# Mutations in an antibody Fv designed against RstA

The target was the DNA-binding transcriptional regulator RstA from Enterobacteriaceae.

Target sequence: MNTIVFVEDDAEVGSLIAAYLAKHDMQVTVEPRGDQAEETILRENPDLVLLDIMLPGKDGMTICRDLRAKWSGPIVLLTSPR

Starting Fv, with the heavy chain (HC) and light chain (LC) each numbered sequentially: VH: QVQLKESGPGLVAPSQSLSITCTVSGFSLTSYQVNWVRQPPGKGLEWLGMIYANGDTAYNSALKSRLSISKDNSKSQVFLKMNSLHTDDTARYYCARLFSERLDYWGQGTTLTVSS VL: DIQMTQSPASLSASVGETVTITCRASGNIEALLAWYQQKQGKSPQLLVYYASVLEDGVPSRFSGSGSGTQYSLKINSLQPEDFGSYYCQHYSGSPATFGGGTKLEIK

Predicted complex (target, then binder):
Amino acid sequence: MNTIVFVEDDAEVGSLIAAYLAKHDMQVTVEPRGDQAEETILRENPDLVLLDIMLPGKDGMTICRDLRAKWSGPIVLLTSPR
Amino acid sequence: QVQLKESGPGLVAPSQSLSITCTVSGFSLTSYQVNWVRQPPGKGLEWLGMIYANGDTAYNSALKSRLSISKDNSKSQVFLKMNSLHTDDTARYYCARLFSERLDYWGQGTTLTVSS
Amino acid sequence: DIQMTQSPASLSASVGETVTITCRASGNIEALLAWYQQKQGKSPQLLVYYASVLEDGVPSRFSGSGSGTQYSLKINSLQPEDFGSYYCQHYSGSPATFGGGTKLEIK
């Protein structure tokens, strides 16, 4: 598993986790905009999507549901309250 | 060791076409994206385009009508083609590996001069 | 497309001084920004990614910061090997965009 799209709107959380994953030889693309998530995932065609459920204005479950109509790769939903 | 090396014609006449080859080693083109960047003499870096691991491409919108990027995974080669050359296309041309949203390894570059 | 405005275009400084180079994006780039150093006649080399993460092997006198549309590269206690050109790059999917560059010269 070598490529990841990480959907996360918090720049500090996104960059911290992306840097950690990159130091463990994972290729990470951070998508901070929920309204761009589907386009980015289809373009990058990653091995794994990490998707924060707690996106402002966009429901991560809605993104996951809409994506499933067009893309079949694994999605891990992140549910970390702050 | 990750390495990239550009090779090209050096000198080309206006209106002709350019073909530059980037030969890579130490990584697989099926796992990493490669970007093309150029630098005119004494000027800054200009992104030209890229090829994704899956073979999809993206281009600088100002240049995309003249650019084509392709690759041969089995030969570890990425190709840049540019048509209808102008003297303004005189530059050093680089290929670089994308890893987690940064260009972590660059080739040494190859100079193209467009002159009659 | 996001445009990157880098300043200053050129800068003269003495060894031992501290300098700051800035990039402003035309829209929020969410810290998806890298900094590169290019010495005369050489290829660019990565210094910083994700706005503030130092690439392995880069001296700790380099640091990146910023958020939203405003980003900076700071070089503490300049050394002779630090003179050259510096570029920021925004990468948020495609296309990638470079800043115009900053030429750092010895005074």

All structures and outcomes described here were computational predictions, and none was tested by experiment.

## HC Q to N at position 33

Mutating Q to N at HC position 33, in CDR-H1, was predicted to diminish binding. In the parent, the starting design, HC Q33 formed a hydrogen bond with E44 on a target helix. Asparagine keeps the amide but is one methylene shorter, which may have left it short of its partner. The mutant could not be placed reliably on the target and was discarded.

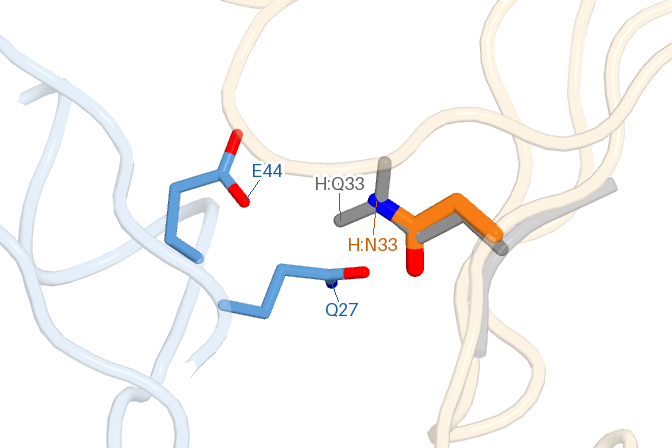
HC Q to N at position 33 near target Q27 and E44, with the old side chain in gray, the new one in orange and target residues in blue. Each close-up shows one of several predicted models, with close polar atoms joined by dashes; a bond that most other predictions lack is treated as absent in the text.

## HC R to M at position 102

Predicted binding was weaker with R to M at HC position 102, in CDR-H3. The arginine had only grazed target A22, and the mutant had no dependable bound structure. So marginal a contact did not explain the loss, although the arginine may have helped to shape the loop. The parent was retained.

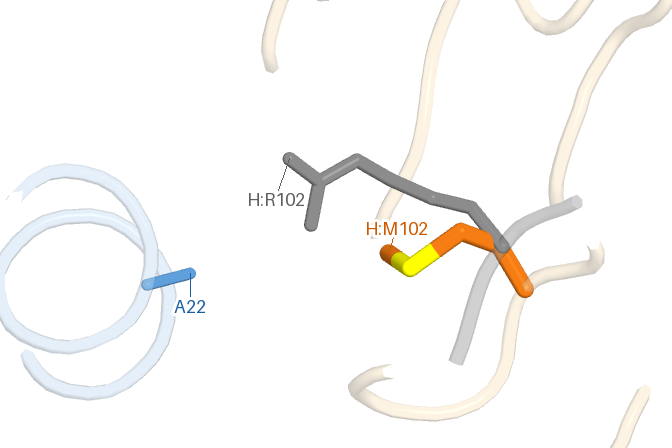
HC R to M at position 102, beside target A22.

## LC Y to K at position 50

The mutation of Y to K at LC position 50, in CDR-L2, was predicted to be severely damaging. The tyrosine had rested against target S15, A18 and A19 on a helix and V30 on a strand. A flexible, charged lysine was probably a poor substitute for a broad ring over these small, mostly nonpolar side chains. No trustworthy binding mode emerged, and the tyrosine stayed.

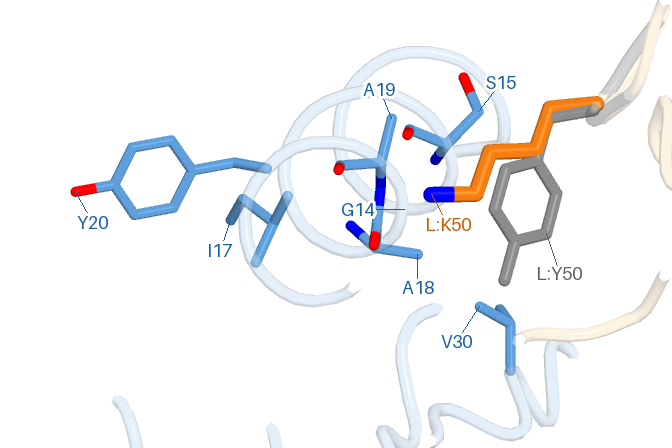
LC Y to K at position 50, laid onto the parent's pose, with target residues including S15, A18, A19 and V30.

## LC E to Y at position 30

Changing E to Y at LC position 30, in CDR-L1, was predicted to boost binding greatly. Both residues lay against P32 in a target loop, so the partner was unchanged. Aromatic rings associate well with proline, however, and the tyrosine probably covered it better than a carboxylate could. Removing a negative charge near target D9 may also have helped. This mutant became the parent.

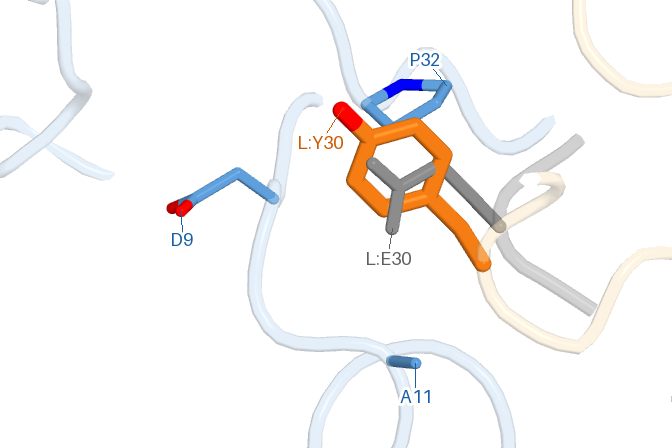
LC E to Y at position 30, with target D9, A11 and P32.

## HC S to F at position 100

With S to F at HC position 100, in CDR-H3, the Fv was expected to be a much weaker binder. The serine had hydrogen-bonded to the backbone of target M26 and V28, where a loop runs into a strand. Phenylalanine lacks a hydroxyl and was probably too bulky for so close an approach to the main chain. The mutant's placement was uncertain, and it was dropped.

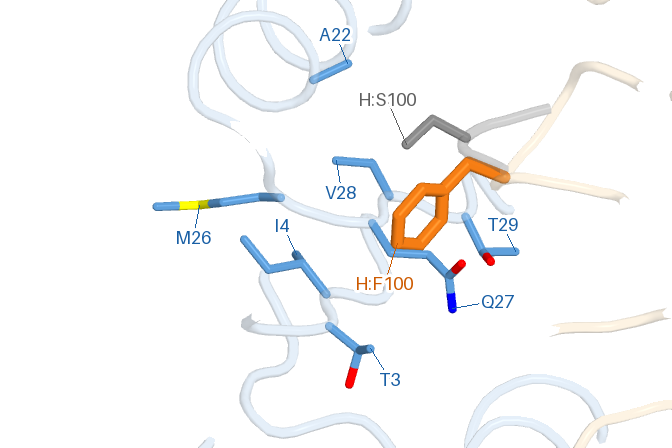
HC S to F at position 100, laid onto the parent's pose, with target residues including M26, Q27 and V28.

## LC A to N at position 31

The mutation of A to N at LC position 31, in CDR-L1, was predicted to be advantageous. Whereas the alanine had only brushed A11 on a target helix, the asparagine settled against it. The longer side chain appeared to close a small gap while offering a polar group suited to the edge of an interface. It was carried forward with LC Y30 in the new parent.

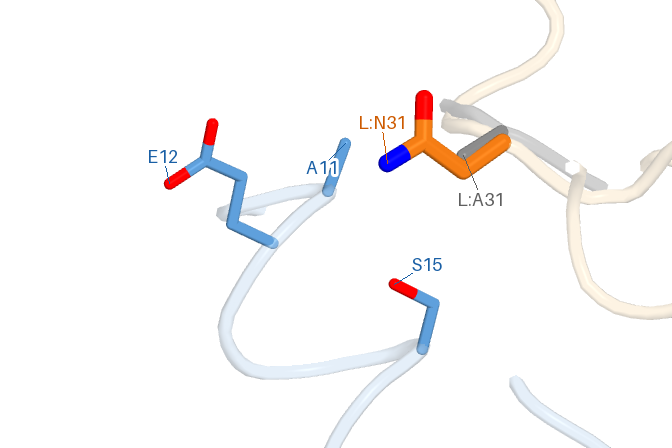
LC A to N at position 31, with target A11, E12 and S15.

## LC L to H at position 32

Predicted binding was far weaker after mutation of L to H at LC position 32, also in CDR-L1. Histidine kept the leucine's contact with target V30, and LC Y30 gained one with target R33, but LC Y50 lost touch with target A19. A flat, polar imidazole probably suited the valine less well than leucine did, and may have disturbed the surrounding fit. The leucine was kept.

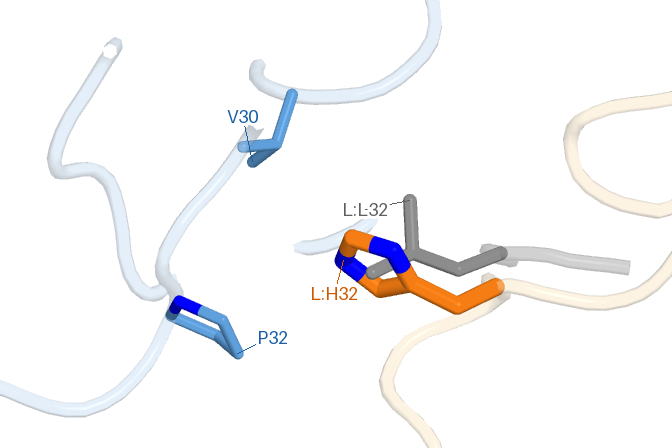
LC L to H at position 32, with target V30 and P32.

## HC S to Y at position 31

Replacing S with Y at HC position 31, in CDR-H1, was predicted to be tolerated, with binding about unchanged. The serine had skimmed target M1 and Q27. The tyrosine lay across target M1, N2, T3 and Q27 and hydrogen-bonded to the backbone of N2 and Q27, while LC Y30 picked up target A11. Why this broader contact brought no benefit was unclear. The parent was not replaced.

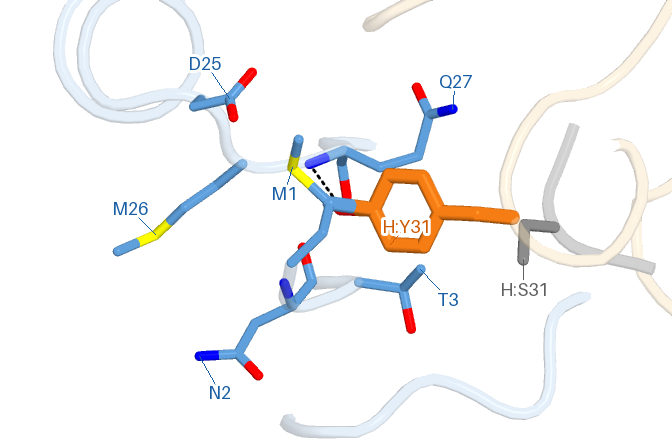
HC S to Y at position 31, with target residues including M1, N2, T3 and Q27.

## HC D to G at position 56

The mutation of D to G at HC position 56, in CDR-H2, left predicted binding essentially the same. The aspartate had made only glancing contact with target R43, and glycine made no lasting contact with the target. Despite their opposite charges, the original pair seemed to contribute little. The mutation was not adopted.

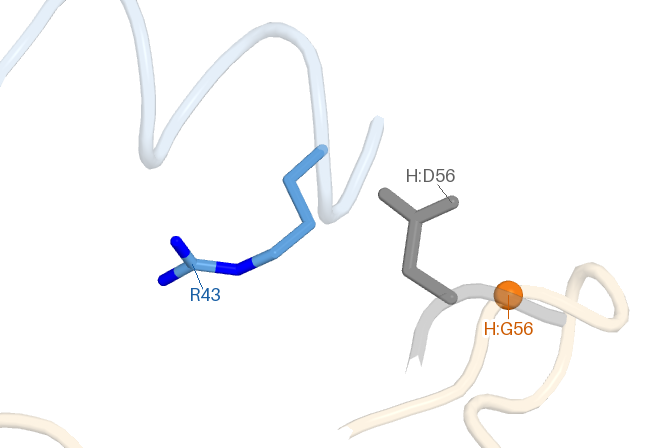
HC D to G at position 56, near target R43.

## LC D to N at position 56

A mutant with D to N at LC position 56, in CDR-L2, was expected to bind about as well as the parent. The neutral amide gave up the aspartate's salt bridge with target K23 and found no steady partner. Elsewhere, LC Y30 gained contact with target A11 and HC Y32 lost contact with target M1. Exposed salt bridges often yield little because water competes for both charges, which may have applied here. The parent remained in place.

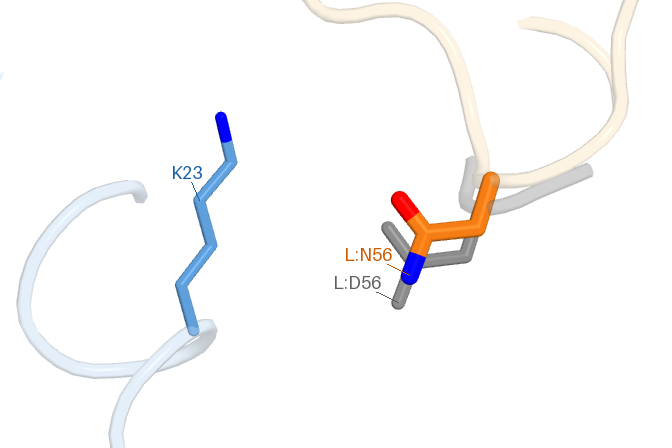
LC D to N at position 56, near target K23.

## HC L to M at position 98

Exchanging L for M at HC position 98, in CDR-H3, was predicted to be neutral. Both side chains lay just within reach of target Q27. They are similar in size and hydrophobicity, so the exchange presumably altered little, and it was not carried forward.

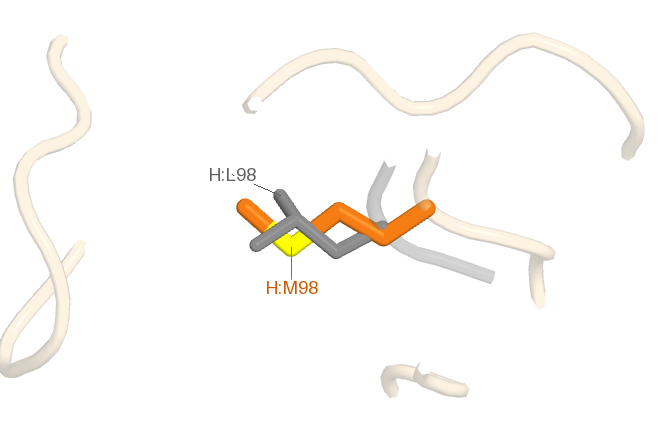
HC L to M at position 98, with no target residue close enough to be drawn.

## LC Y to E at position 50

The mutation of Y to E at LC position 50 was predicted to diminish binding sharply. In this parent the ring covered target S15, A18 and A19, whereas the mutant could not be positioned with any certainty. Since lysine had fared similarly, the sign of the charge was unlikely to be the problem. The helix face appeared to favor a broad, uncharged side chain, and tyrosine was again retained.

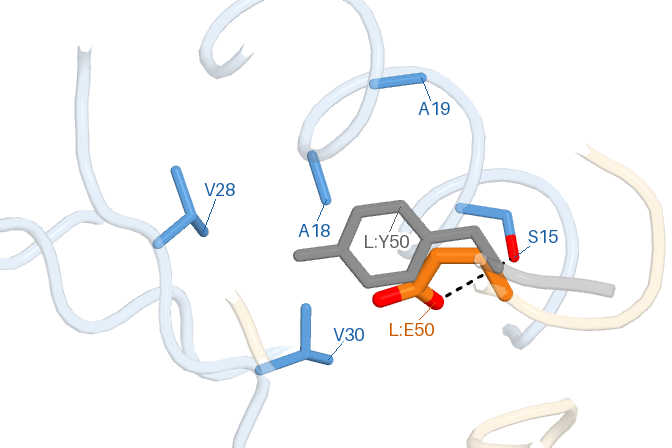
LC Y to E at position 50, with target S15, A18, A19, V28 and V30.

## LC Y to K at position 30

With Y to K at LC position 30, the Fv was expected to be a weaker binder. Lysine preserved the contact with target P32, reached target A11 and hydrogen-bonded to the backbone of target D9. These additions evidently did not make up for the ring. Tyrosine had now outperformed both an acidic and a basic residue, suggesting that its aromatic surface against the proline mattered, and it stayed in the parent.

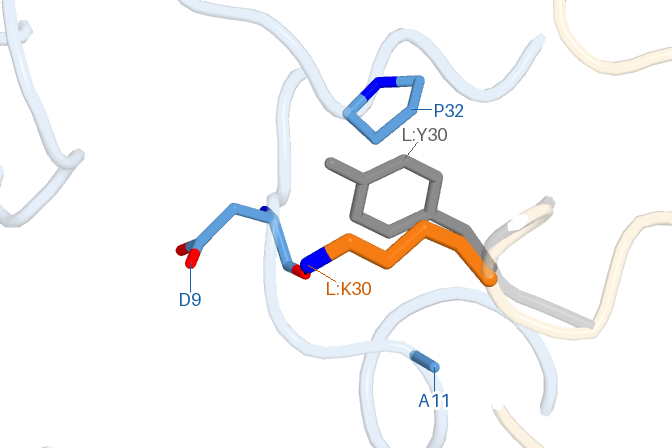
LC Y to K at position 30, with target D9, A11 and P32.

## HC Q to N at position 33 in the later parent

Repeated in the parent carrying LC Y30 and N31, Q to N at HC position 33 was predicted to be tolerated, with no real change in binding. The hydrogen bond to target E44 gave way to a faint contact, as might follow from a shorter side chain. The same mutation had been damaging in the starting design, so the improved LC contacts may have made this bond less critical. Glutamine was kept.

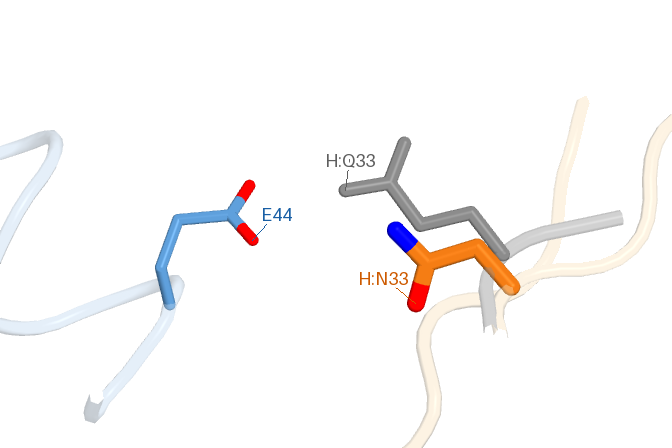
HC Q to N at position 33 in the later parent, beside target E44.

## HC Y to D at position 52

Mutating Y to D at HC position 52, in CDR-H2, was predicted to be damaging. The tyrosine had leaned on target R43 and E44. Aspartate instead put a negative charge close to target E44, whose hydrogen bond with HC Q33 was also lost. Repulsion and the missing ring could both have contributed, and the mutant was set aside.

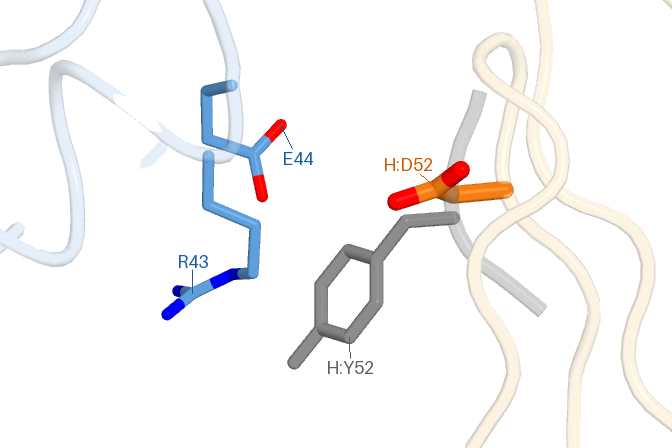
HC Y to D at position 52, with target R43 and E44.

## HC A to R at position 53

Predicted binding was stronger with A to R at HC position 53, in CDR-H2. The alanine had no persistent target contact. Arginine reached target T3, formed a salt bridge with target E44 and hydrogen-bonded to that residue's backbone. A backbone hydrogen bond to target Q27 appeared at HC S31 as one disappeared at HC S100. The long, positive side chain probably both bridged a gap and complemented the glutamate. This mutant became the parent.

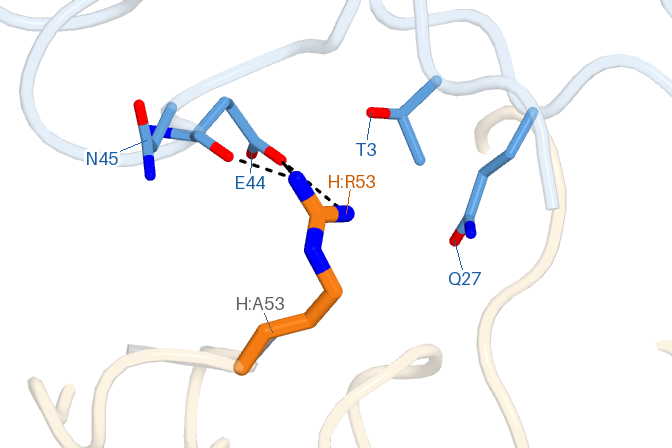
HC A to R at position 53, with target T3, Q27, E44 and N45.

## HC S to F at position 100 in the later parent

In the parent carrying HC R53, S to F at HC position 100 was again predicted to diminish binding severely. The ring lay against target T3, Q27 and V28, but the serine's hydrogen bonds to the backbone of target M26 and V28 were gone. HC F99 lost contact with target D25 and M26, and HC S31 lost its backbone hydrogen bond to target Q27, although LC Y50 gained contact with target V30. The bulky ring appeared to unseat its neighbors, and serine was retained.

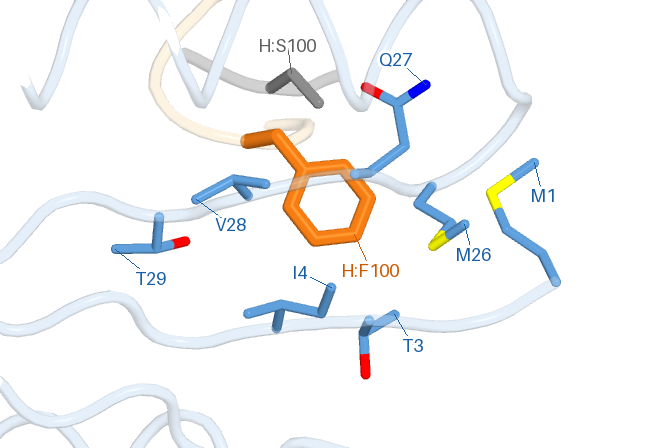
HC S to F at position 100 in the later parent, with target residues including T3, M26, Q27 and V28.

## The best design and the preferences of RstA

The best design combined E to Y at LC position 30, A to N at LC position 31 and A to R at HC position 53. It was expected to be a far stronger binder than the starting Fv, and its interface was modelled with confidence.

Final sequence: VH: QVQLKESGPGLVAPSQSLSITCTVSGFSLTSYQVNWVRQPPGKGLEWLGMIYRNGDTAYNSALKSRLSISKDNSKSQVFLKMNSLHTDDTARYYCARLFSERLDYWGQGTTLTVSS VL: DIQMTQSPASLSASVGETVTITCRASGNIYNLLAWYQQKQGKSPQLLVYYASVLEDGVPSRFSGSGSGTQYSLKINSLQPEDFGSYYCQHYSGSPATFGGGTKLEIK

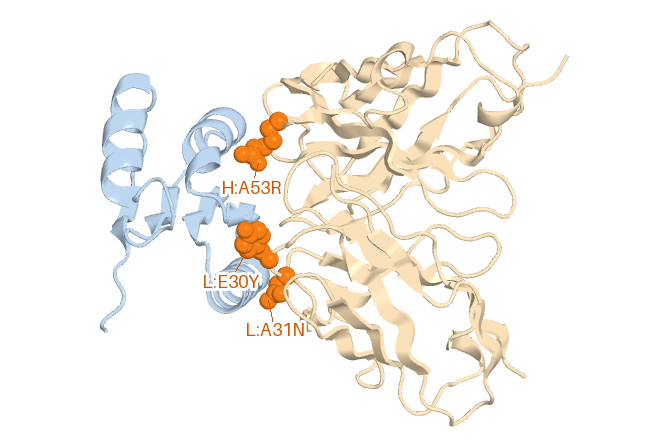
The final complex, with the target in pale blue, the Fv in pale orange and the side chains that differ from the start as orange spheres.

On the LC, the predictions favored uncharged side chains over the largely nonpolar surface of the target. These were aromatic Y30 against target A11 and P32, aliphatic L32 against target V30, and aromatic Y50 across target S15, A18 and A19. LC N31 added a modest polar side chain that met target A11 and, in the final model, hydrogen-bonded to target S15.

On the HC, they favored a small hydrogen-bonding residue at position 100, against the backbone of target M26 and V28. The flanking HC F99 and E101 extended this contact from target D25 to V30, although neither was varied. Around target R43 and E44, the preferred residues were an aromatic HC Y52 and a long, positive HC R53, supported by the amide of HC Q33. HC R102 was also worth keeping despite its slight contact, whereas HC positions 31, 56 and 98 and LC position 56 were indifferent to the substitutions tried.

The predictions argued against charged residues at LC positions 30 and 50, histidine at LC position 32, a bulky ring at HC position 100 and an acidic residue facing target E44. They favored a chemical match to each patch of RstA over simply adding contacts.